Student: The target is a bacterial spermidine N(1)-acetyltransferase. Its site is a patch of helices with adjoining loops and strands, and the binder is a nanobody.

The target sequence is: MKKVLETDRLLLRELTVEDADNFYKLNENPNVIRYTGDSPFEDIQEAYTFLQNYKDYEVNGYGRWAVIDRSSHEFLGWCGLKYDRSKDETDIGFRFFEEHWNNGLATESAAACLKYGFEKLNLKKIIGRAMSDNIASIMVLQKLGLTFDKEFDFDGHKGFIYTIQKNR

The starting nanobody is: QVQLQESGGGLVEAGGSLRLSCLGSGLTSSILVMGWFRQAPGKEREFVASINPVIDQINYADSVKGRFTISRDNAKNTVYLQMSSLKPEDTAVYYCAGLLASDEVVWGQGTQVTVSS

In silico complex, binder last:
Amino acid sequence: MKKVLETDRLLLRELTVEDADNFYKLNENPNVIRYTGDSPFEDIQEAYTFLQNYKDYEVNGYGRWAVIDRSSHEFLGWCGLKYDRSKDETDIGFRFFEEHWNNGLATESAAACLKYGFEKLNLKKIIGRAMSDNIASIMVLQKLGLTFDKEFDFDGHKGFIYTIQKNR
Amino acid sequence: QVQLQESGGGLVEAGGSLRLSCLGSGLTSSILVMGWFRQAPGKEREFVASINPVIDQINYADSVKGRFTISRDNAKNTVYLQMSSLKPEDTAVYYCAGLLASDEVVWGQGTQVTVSS
């Protein structure tokens, strides 16, 4: 286990292949992946292979992190930072099991990831992407202080990019 | 526990102006972002404008920049959408929304805006 950060309720750690069952189940729910552009994994083996090939931590020093309840040790979802080398951009993203929605986990985890990105990773700008009809994610990004930048093509759907820069 | 109620919709000619109001009641201190969304017939609900009063940030969709202004009167627990230079494509049901500390979105019932040519 490689711990990245903690919040009041949460531990964020690097994903490992041991998370394959949870990762498969998280992405099996059509409501969870509705606005992501992703397809569900065909089986747990495909999720395992995805996690085995996830090299962002080694290559970039950061990535998407498992979000763990500090008291129950339950895997709640993931949240973290992803570098897009082609655009030299880092985004914030999050995904949680549906039964854990509406408990403030997206804001708690994403706020901590933004702070970590600015303070520990010395990032200057972080963006958030959302499909235009993903109202909950858009409002969470606005709550976190990201501001509307532009429209873009989100895998054939209308999407929005929000941005936030490091405060001085 | 939190309730939102829109008012101010109606019929207006193209080029005209209209002000929408969104009155919050109940535990309104739990609302951290207020926004306006709209839904035209047969389309998905889309973002129009939002205000985050904690950090004094305002956001607008590209389609309304320069024409719409969101503002808040904290004493009245009311958020306004001042619409000007209205176009027929602005015709929609306008919804007020609030994001709670829980990341739950609460919605008003909507108010119809119809822009005639």

How do the two fit together?

Tutor: All structures and binding changes here are computed, with no measurement to confirm them. Numbering runs sequentially along each chain, without an antibody scheme. The binder's CDR3 lies along the target's N102 to T107 stretch and against its helix bearing M139, Q142 and K143. CDR1 meets the same helix, CDR2 reaches its end and the following strand, and framework residues cover target I135.

Student: What happens with V33E+S102Y+V105L?

Tutor: Predicted affinity is far lower than for the start, which remains the running best. Binder V33 and V105 both sit against target M139, while binder S102 pairs its backbone with target N103 and G104. A charge beside methionine or the extra bulk could be responsible, but the candidate has no reliable pose to inspect.

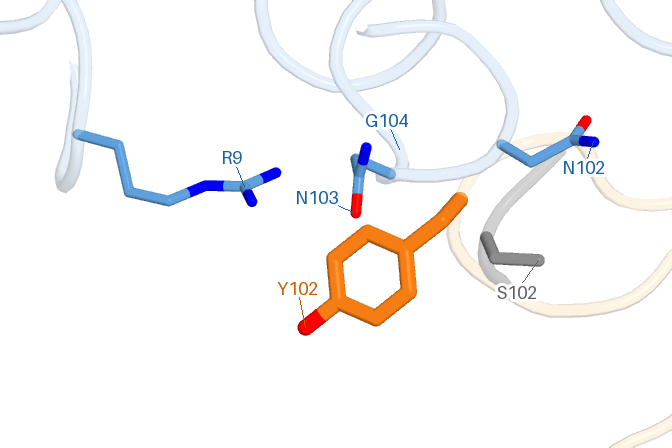
S102Y is laid onto the earlier pose near target N102, N103 and G104, with the old side chain gray, the new one orange and target residues blue. These views use one predicted model apiece and draw its polar contacts as dashes; the description keeps to bonds found in a majority of the models.

Student: And S50T+L99P+D103G?

Tutor: It comes out far behind in the prediction, with no dependable placement. In the running best, binder S50 hydrogen-bonds to target Q142, and binder L99 rests on target M139, V140 and K143. Binder D103 hydrogen-bonds to target T107 and forms a salt bridge with K143. Glycine removes that carboxylate and proline may distort CDR3, though their effects cannot be separated here.

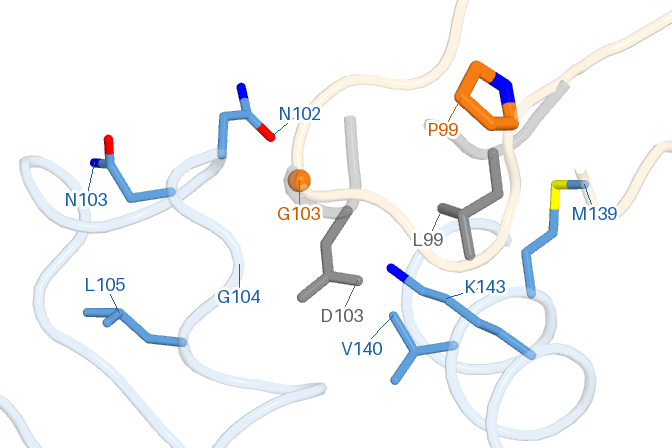
D103G and L99P are laid onto the earlier pose near target G104, M139, V140 and K143.

Student: How does Q57R+G98S+S102D fare?

Tutor: The predicted effect is negative. In CDR2, R57 keeps touching target T147 but loses glutamine's hydrogen bond to the G145 backbone. In CDR3, position 98 still only grazes target M139, while D102 keeps its backbone bonds and adds contact with target N103. The lost hydrogen bond is one plausible cost.

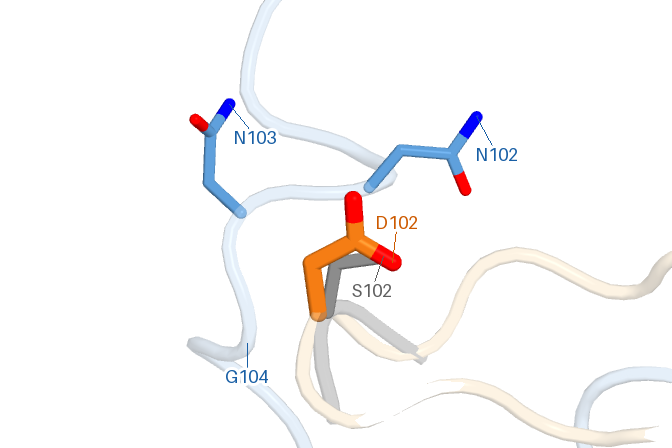
S102D is shown with target N102, N103 and G104.

Student: What about S50T+N52E+V105P?

Tutor: It is predicted to impair binding greatly. Binder T50 keeps the bond to target Q142, but E52 loses asparagine's bonds to the target backbone at Q142 and K143, perhaps because a carboxylate cannot donate hydrogen bonds. Binder P105 retains target A136 but leaves M139. The interface also shifts: the framework gains some packing, while binder Q57 loses its bond to target G145 and binder A97 loses M139.

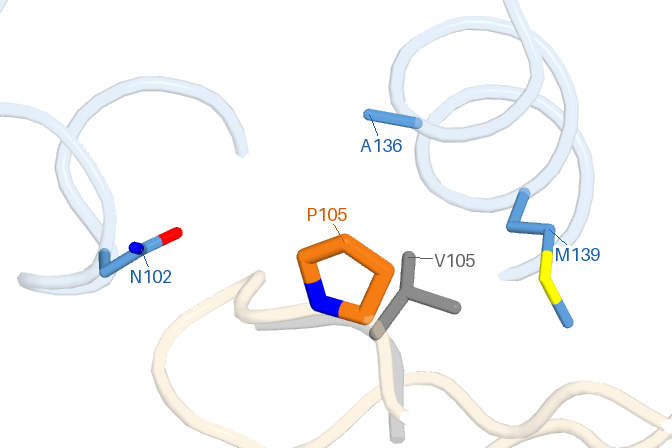
V105P appears with target N102, A136 and M139.

Student: What does I55L do?

Tutor: Predicted affinity is higher, and this candidate becomes the running best. The CDR2 isoleucine only brushes target Q142 and G145, and leucine touches K143, L144 and G145 just as lightly. Its different branching may suit the loop, but these faint contacts do not explain the gain.

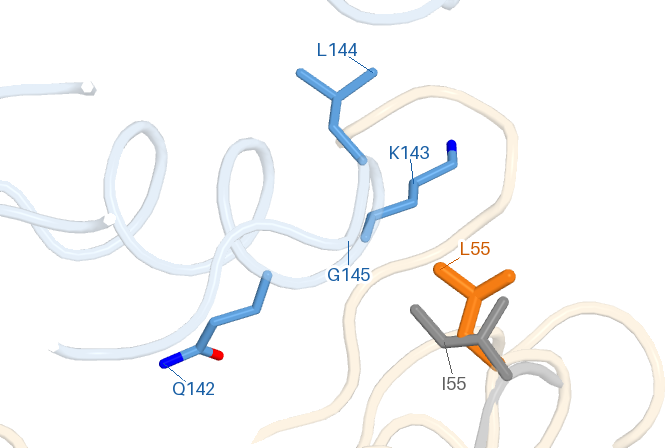
I55L is shown beside target Q142, K143, L144 and G145.

Student: From there, what about L55Y+L99F+D103P?

Tutor: That candidate is far inferior by the score, and its pose is uncertain. Proline removes the binder carboxylate that holds target T107 and K143, and phenylalanine may crowd the spot leucine fills against target M139. The tyrosine replaces a residue with only glancing contact. No single mutation can be blamed.

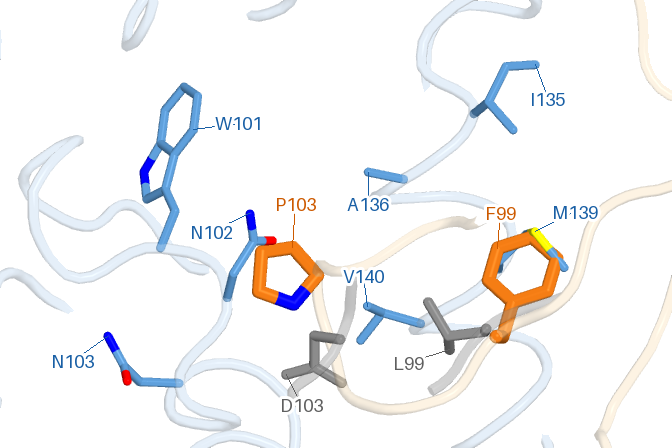
D103P and L99F are overlaid on the earlier pose near target N102, N103, M139 and V140.

Student: How about L32V+V33A+D103A?

Tutor: The predicted effect is strongly negative, and no convincing complex emerges. In CDR1, L32 leans on target K143, and V33 on target M139, Q142 and K143. Shortening both probably loosens that packing, while alanine cannot supply the polar side-chain bonds of binder D103.

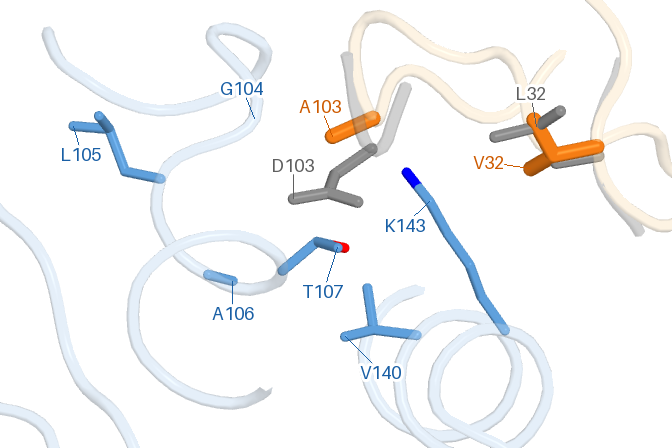
D103A and L32V are placed on the earlier pose with target G104, T107, V140 and K143.

Student: What comes of S30R+L32K+S102N?

Tutor: It comes out ahead in the prediction, so all three mutations join the running best. Binder position 30 has no stable target contact before or after, and K32 lies against target K143 as leucine does. Binder N102 keeps the backbone pairing, adds contact with target N103 and gains a hydrogen bond to the backbone of the target's own N102. Aspartate at this position lacks that bond, so the amide may be helping, although no candidate isolates it.

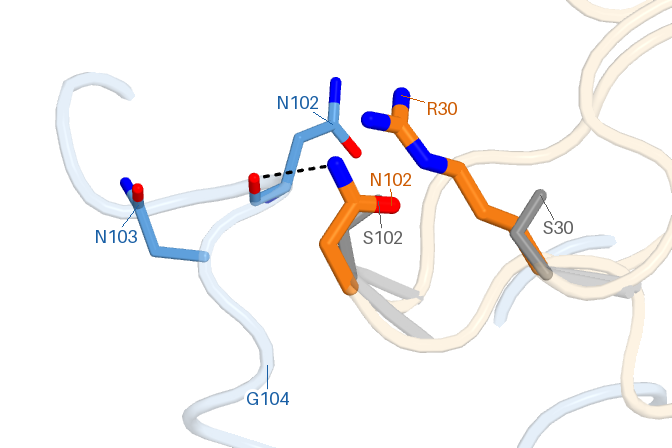
S102N and S30R are shown with target N102, N103 and G104.

Student: And I58L?

Tutor: Predicted affinity is about the same, so I58 stays. Neither side chain at this CDR2 position makes lasting contact with the target, which fits a neutral swap.

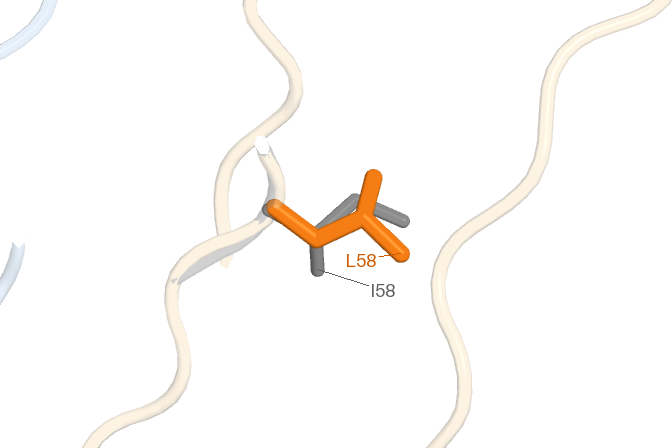
I58L is shown with no target residue near enough to draw.

Student: What does D103I do?

Tutor: Predicted affinity is far lower, and the binder has no trustworthy pose. Aspartate fits against target G104 and V140, hydrogen-bonds to both the backbone and side chain of T107, and pairs with the charge of K143. Isoleucine offers only a branched hydrocarbon. As a lone mutation, it shows that replacing D103 can be enough for a large predicted loss, probably by removing that polar network.

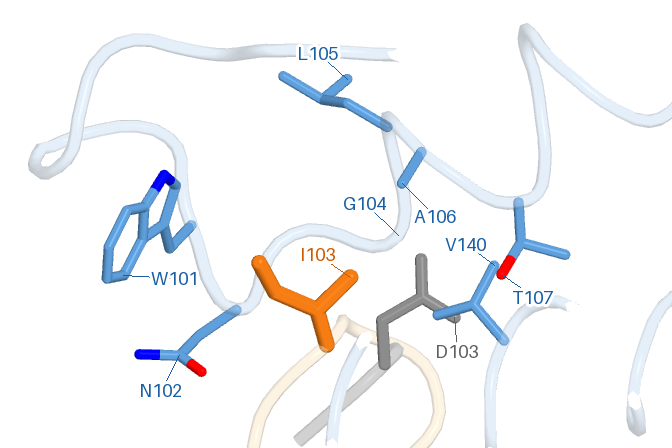
D103I appears among target G104, L105, A106, T107 and V140.

Student: How does G98K+D103T+E104Y compare?

Tutor: It falls far behind in the prediction, without a settled pose. Threonine is polar, but cannot replace the salt bridge to target K143. Lysine also adds bulk where binder G98 skims target M139, and tyrosine replaces binder E104 against target N102, so either could add to the loss.

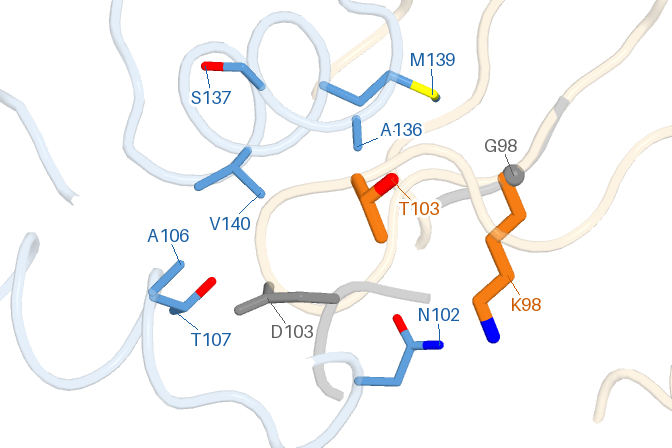
D103T and G98K are laid onto the earlier pose near target A106, T107, M139 and V140.

Student: What about K32R+Q57N+A101D?

Tutor: The predicted effect is roughly neutral, and the running best is unchanged. Binder R32 still lies against target K143, and binder position 101 bonds to that lysine through its backbone either way. Binder N57 keeps the hydrogen bond to target G145 that arginine loses, suggesting that a shorter amide can serve there.

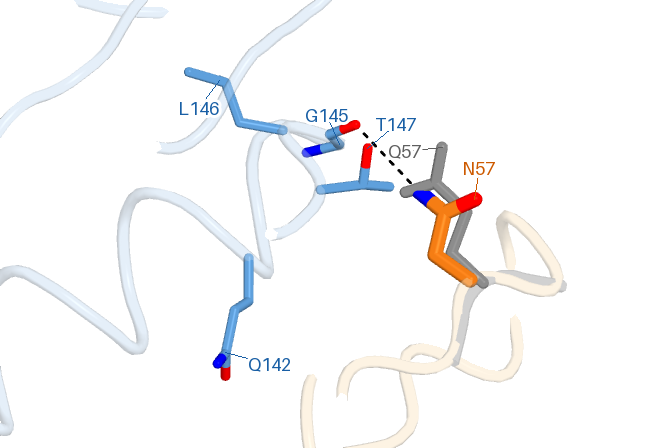
Q57N is shown with target Q142, G145, L146 and T147.

Student: And T28I+P53L+A101D?

Tutor: This candidate is predicted to improve binding and becomes the running best. Position 28 in CDR1 and position 53 in CDR2 have no persistent target contact before or after, and binder D101 keeps the same backbone bond to target K143. The contacts therefore leave the gain unexplained. Loop shape or attraction to the lysine might contribute, but A101D also occurs in the preceding neutral candidate.

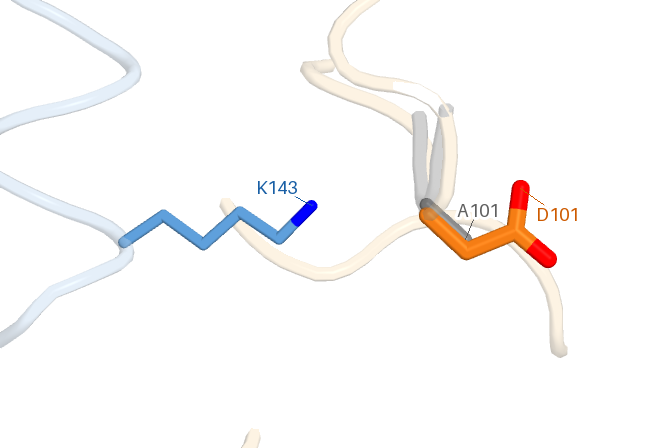
A101D is shown beside target K143.

Student: What happens with L99Y?

Tutor: The predicted effect is strongly negative. Leucine in CDR3 nestles against target M139, V140 and K143, whereas tyrosine trades V140 for Q142. Binder F47 gains contact with target Q142, but binder A97 loses target M139 and binder V105 loses target A136. The larger ring seems to disturb the fit of CDR3 against the helix.

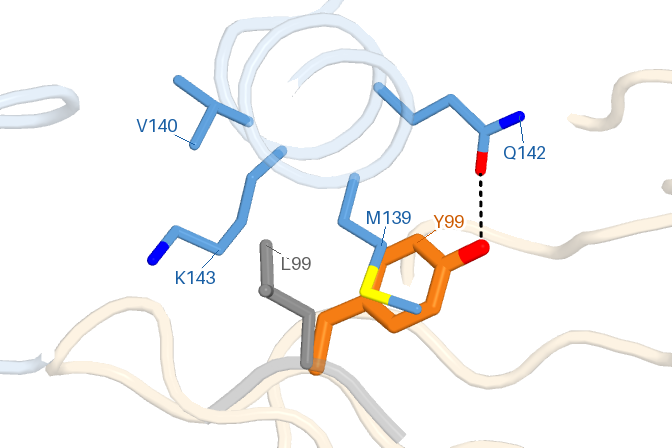
L99Y appears with target M139, V140, Q142 and K143.

Student: How does L55R+L99G+D103E fare?

Tutor: It is far inferior by the score. Binder R55 gains packing against target G145, but G99 gives up nearly all of leucine's contacts. Binder E103 hydrogen-bonds along target L105 to T107, yet lacks the salt bridge to K143. Binder A97, E104 and V105 lose contacts too. The added hydrogen bonds apparently cannot offset these losses.

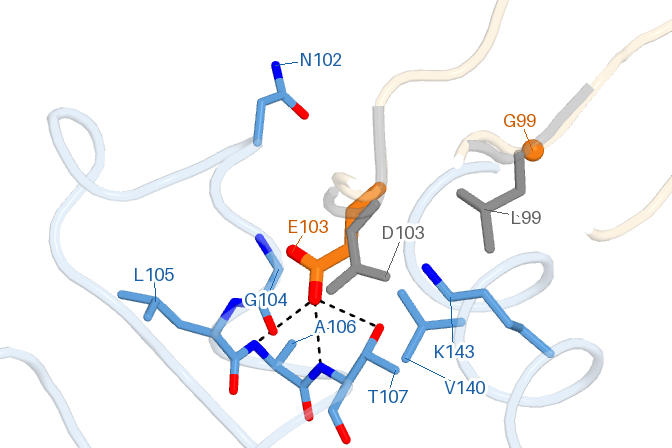
D103E and L99G are shown with target L105, A106, T107, V140 and K143.

Student: What about N52L+D101S+D103A?

Tutor: Predicted affinity is far lower, with no credible pose. Leucine cannot make binder N52's bonds to the target backbone at Q142 and K143, and alanine strips away binder D103's links to target T107 and K143. D101S may matter less, since that position bonds through its backbone.

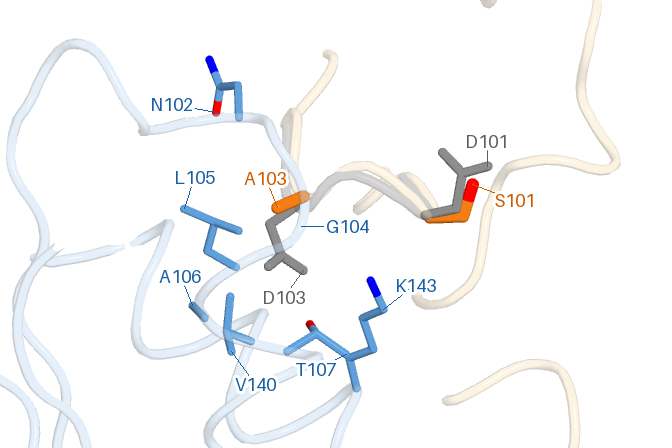
D103A and D101S are overlaid on the earlier pose near target G104, T107, V140 and K143.

Student: Which design is best overall?

Tutor: The one carrying T28I+S30R+L32K+P53L+I55L+A101D+S102N. It comes out far ahead of the start in the prediction, with a confidently modelled interface.

Its sequence is: QVQLQESGGGLVEAGGSLRLSCLGSGLISRIKVMGWFRQAPGKEREFVASINLVLDQINYADSVKGRFTISRDNAKNTVYLQMSSLKPEDTAVYYCAGLLDNDEVVWGQGTQVTVSS

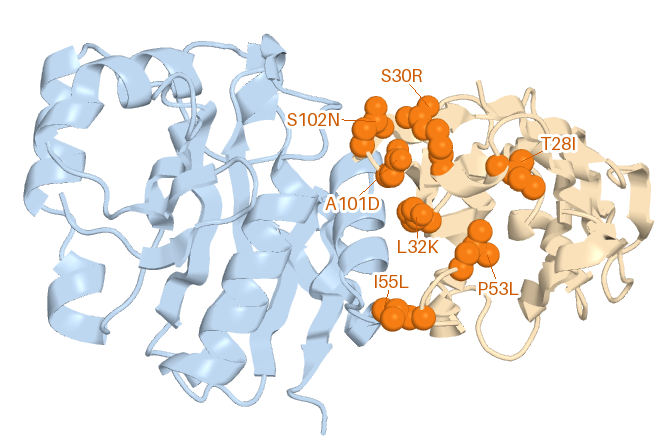
The whole final complex is shown with the target pale blue, the binder pale orange and side chains that differ from the start as orange spheres.

Student: What does this target want from a binder?

Tutor: The predictions favor aspartate at binder position 103, bridging target T107 and K143, and leucine at 99, fitted against target M139 and V140. Single mutations support both. Around them, binder V33, F37, A97, V105 and W107 form a hydrophobic surface over target I135, A136 and M139.

They also favor amides at binder positions 52, 57 and 102 that hydrogen-bond to the target backbone, though that evidence comes from combined mutations. Leucine is preferred to isoleucine at 55, and the edges of the interface leave the most room for change.

The predictions argue against replacing binder D103 or making L99 much larger or smaller. More tentatively, they discourage acidic residues at binder positions 33 and 52, and proline at the CDR3 contacts 99, 103 and 105.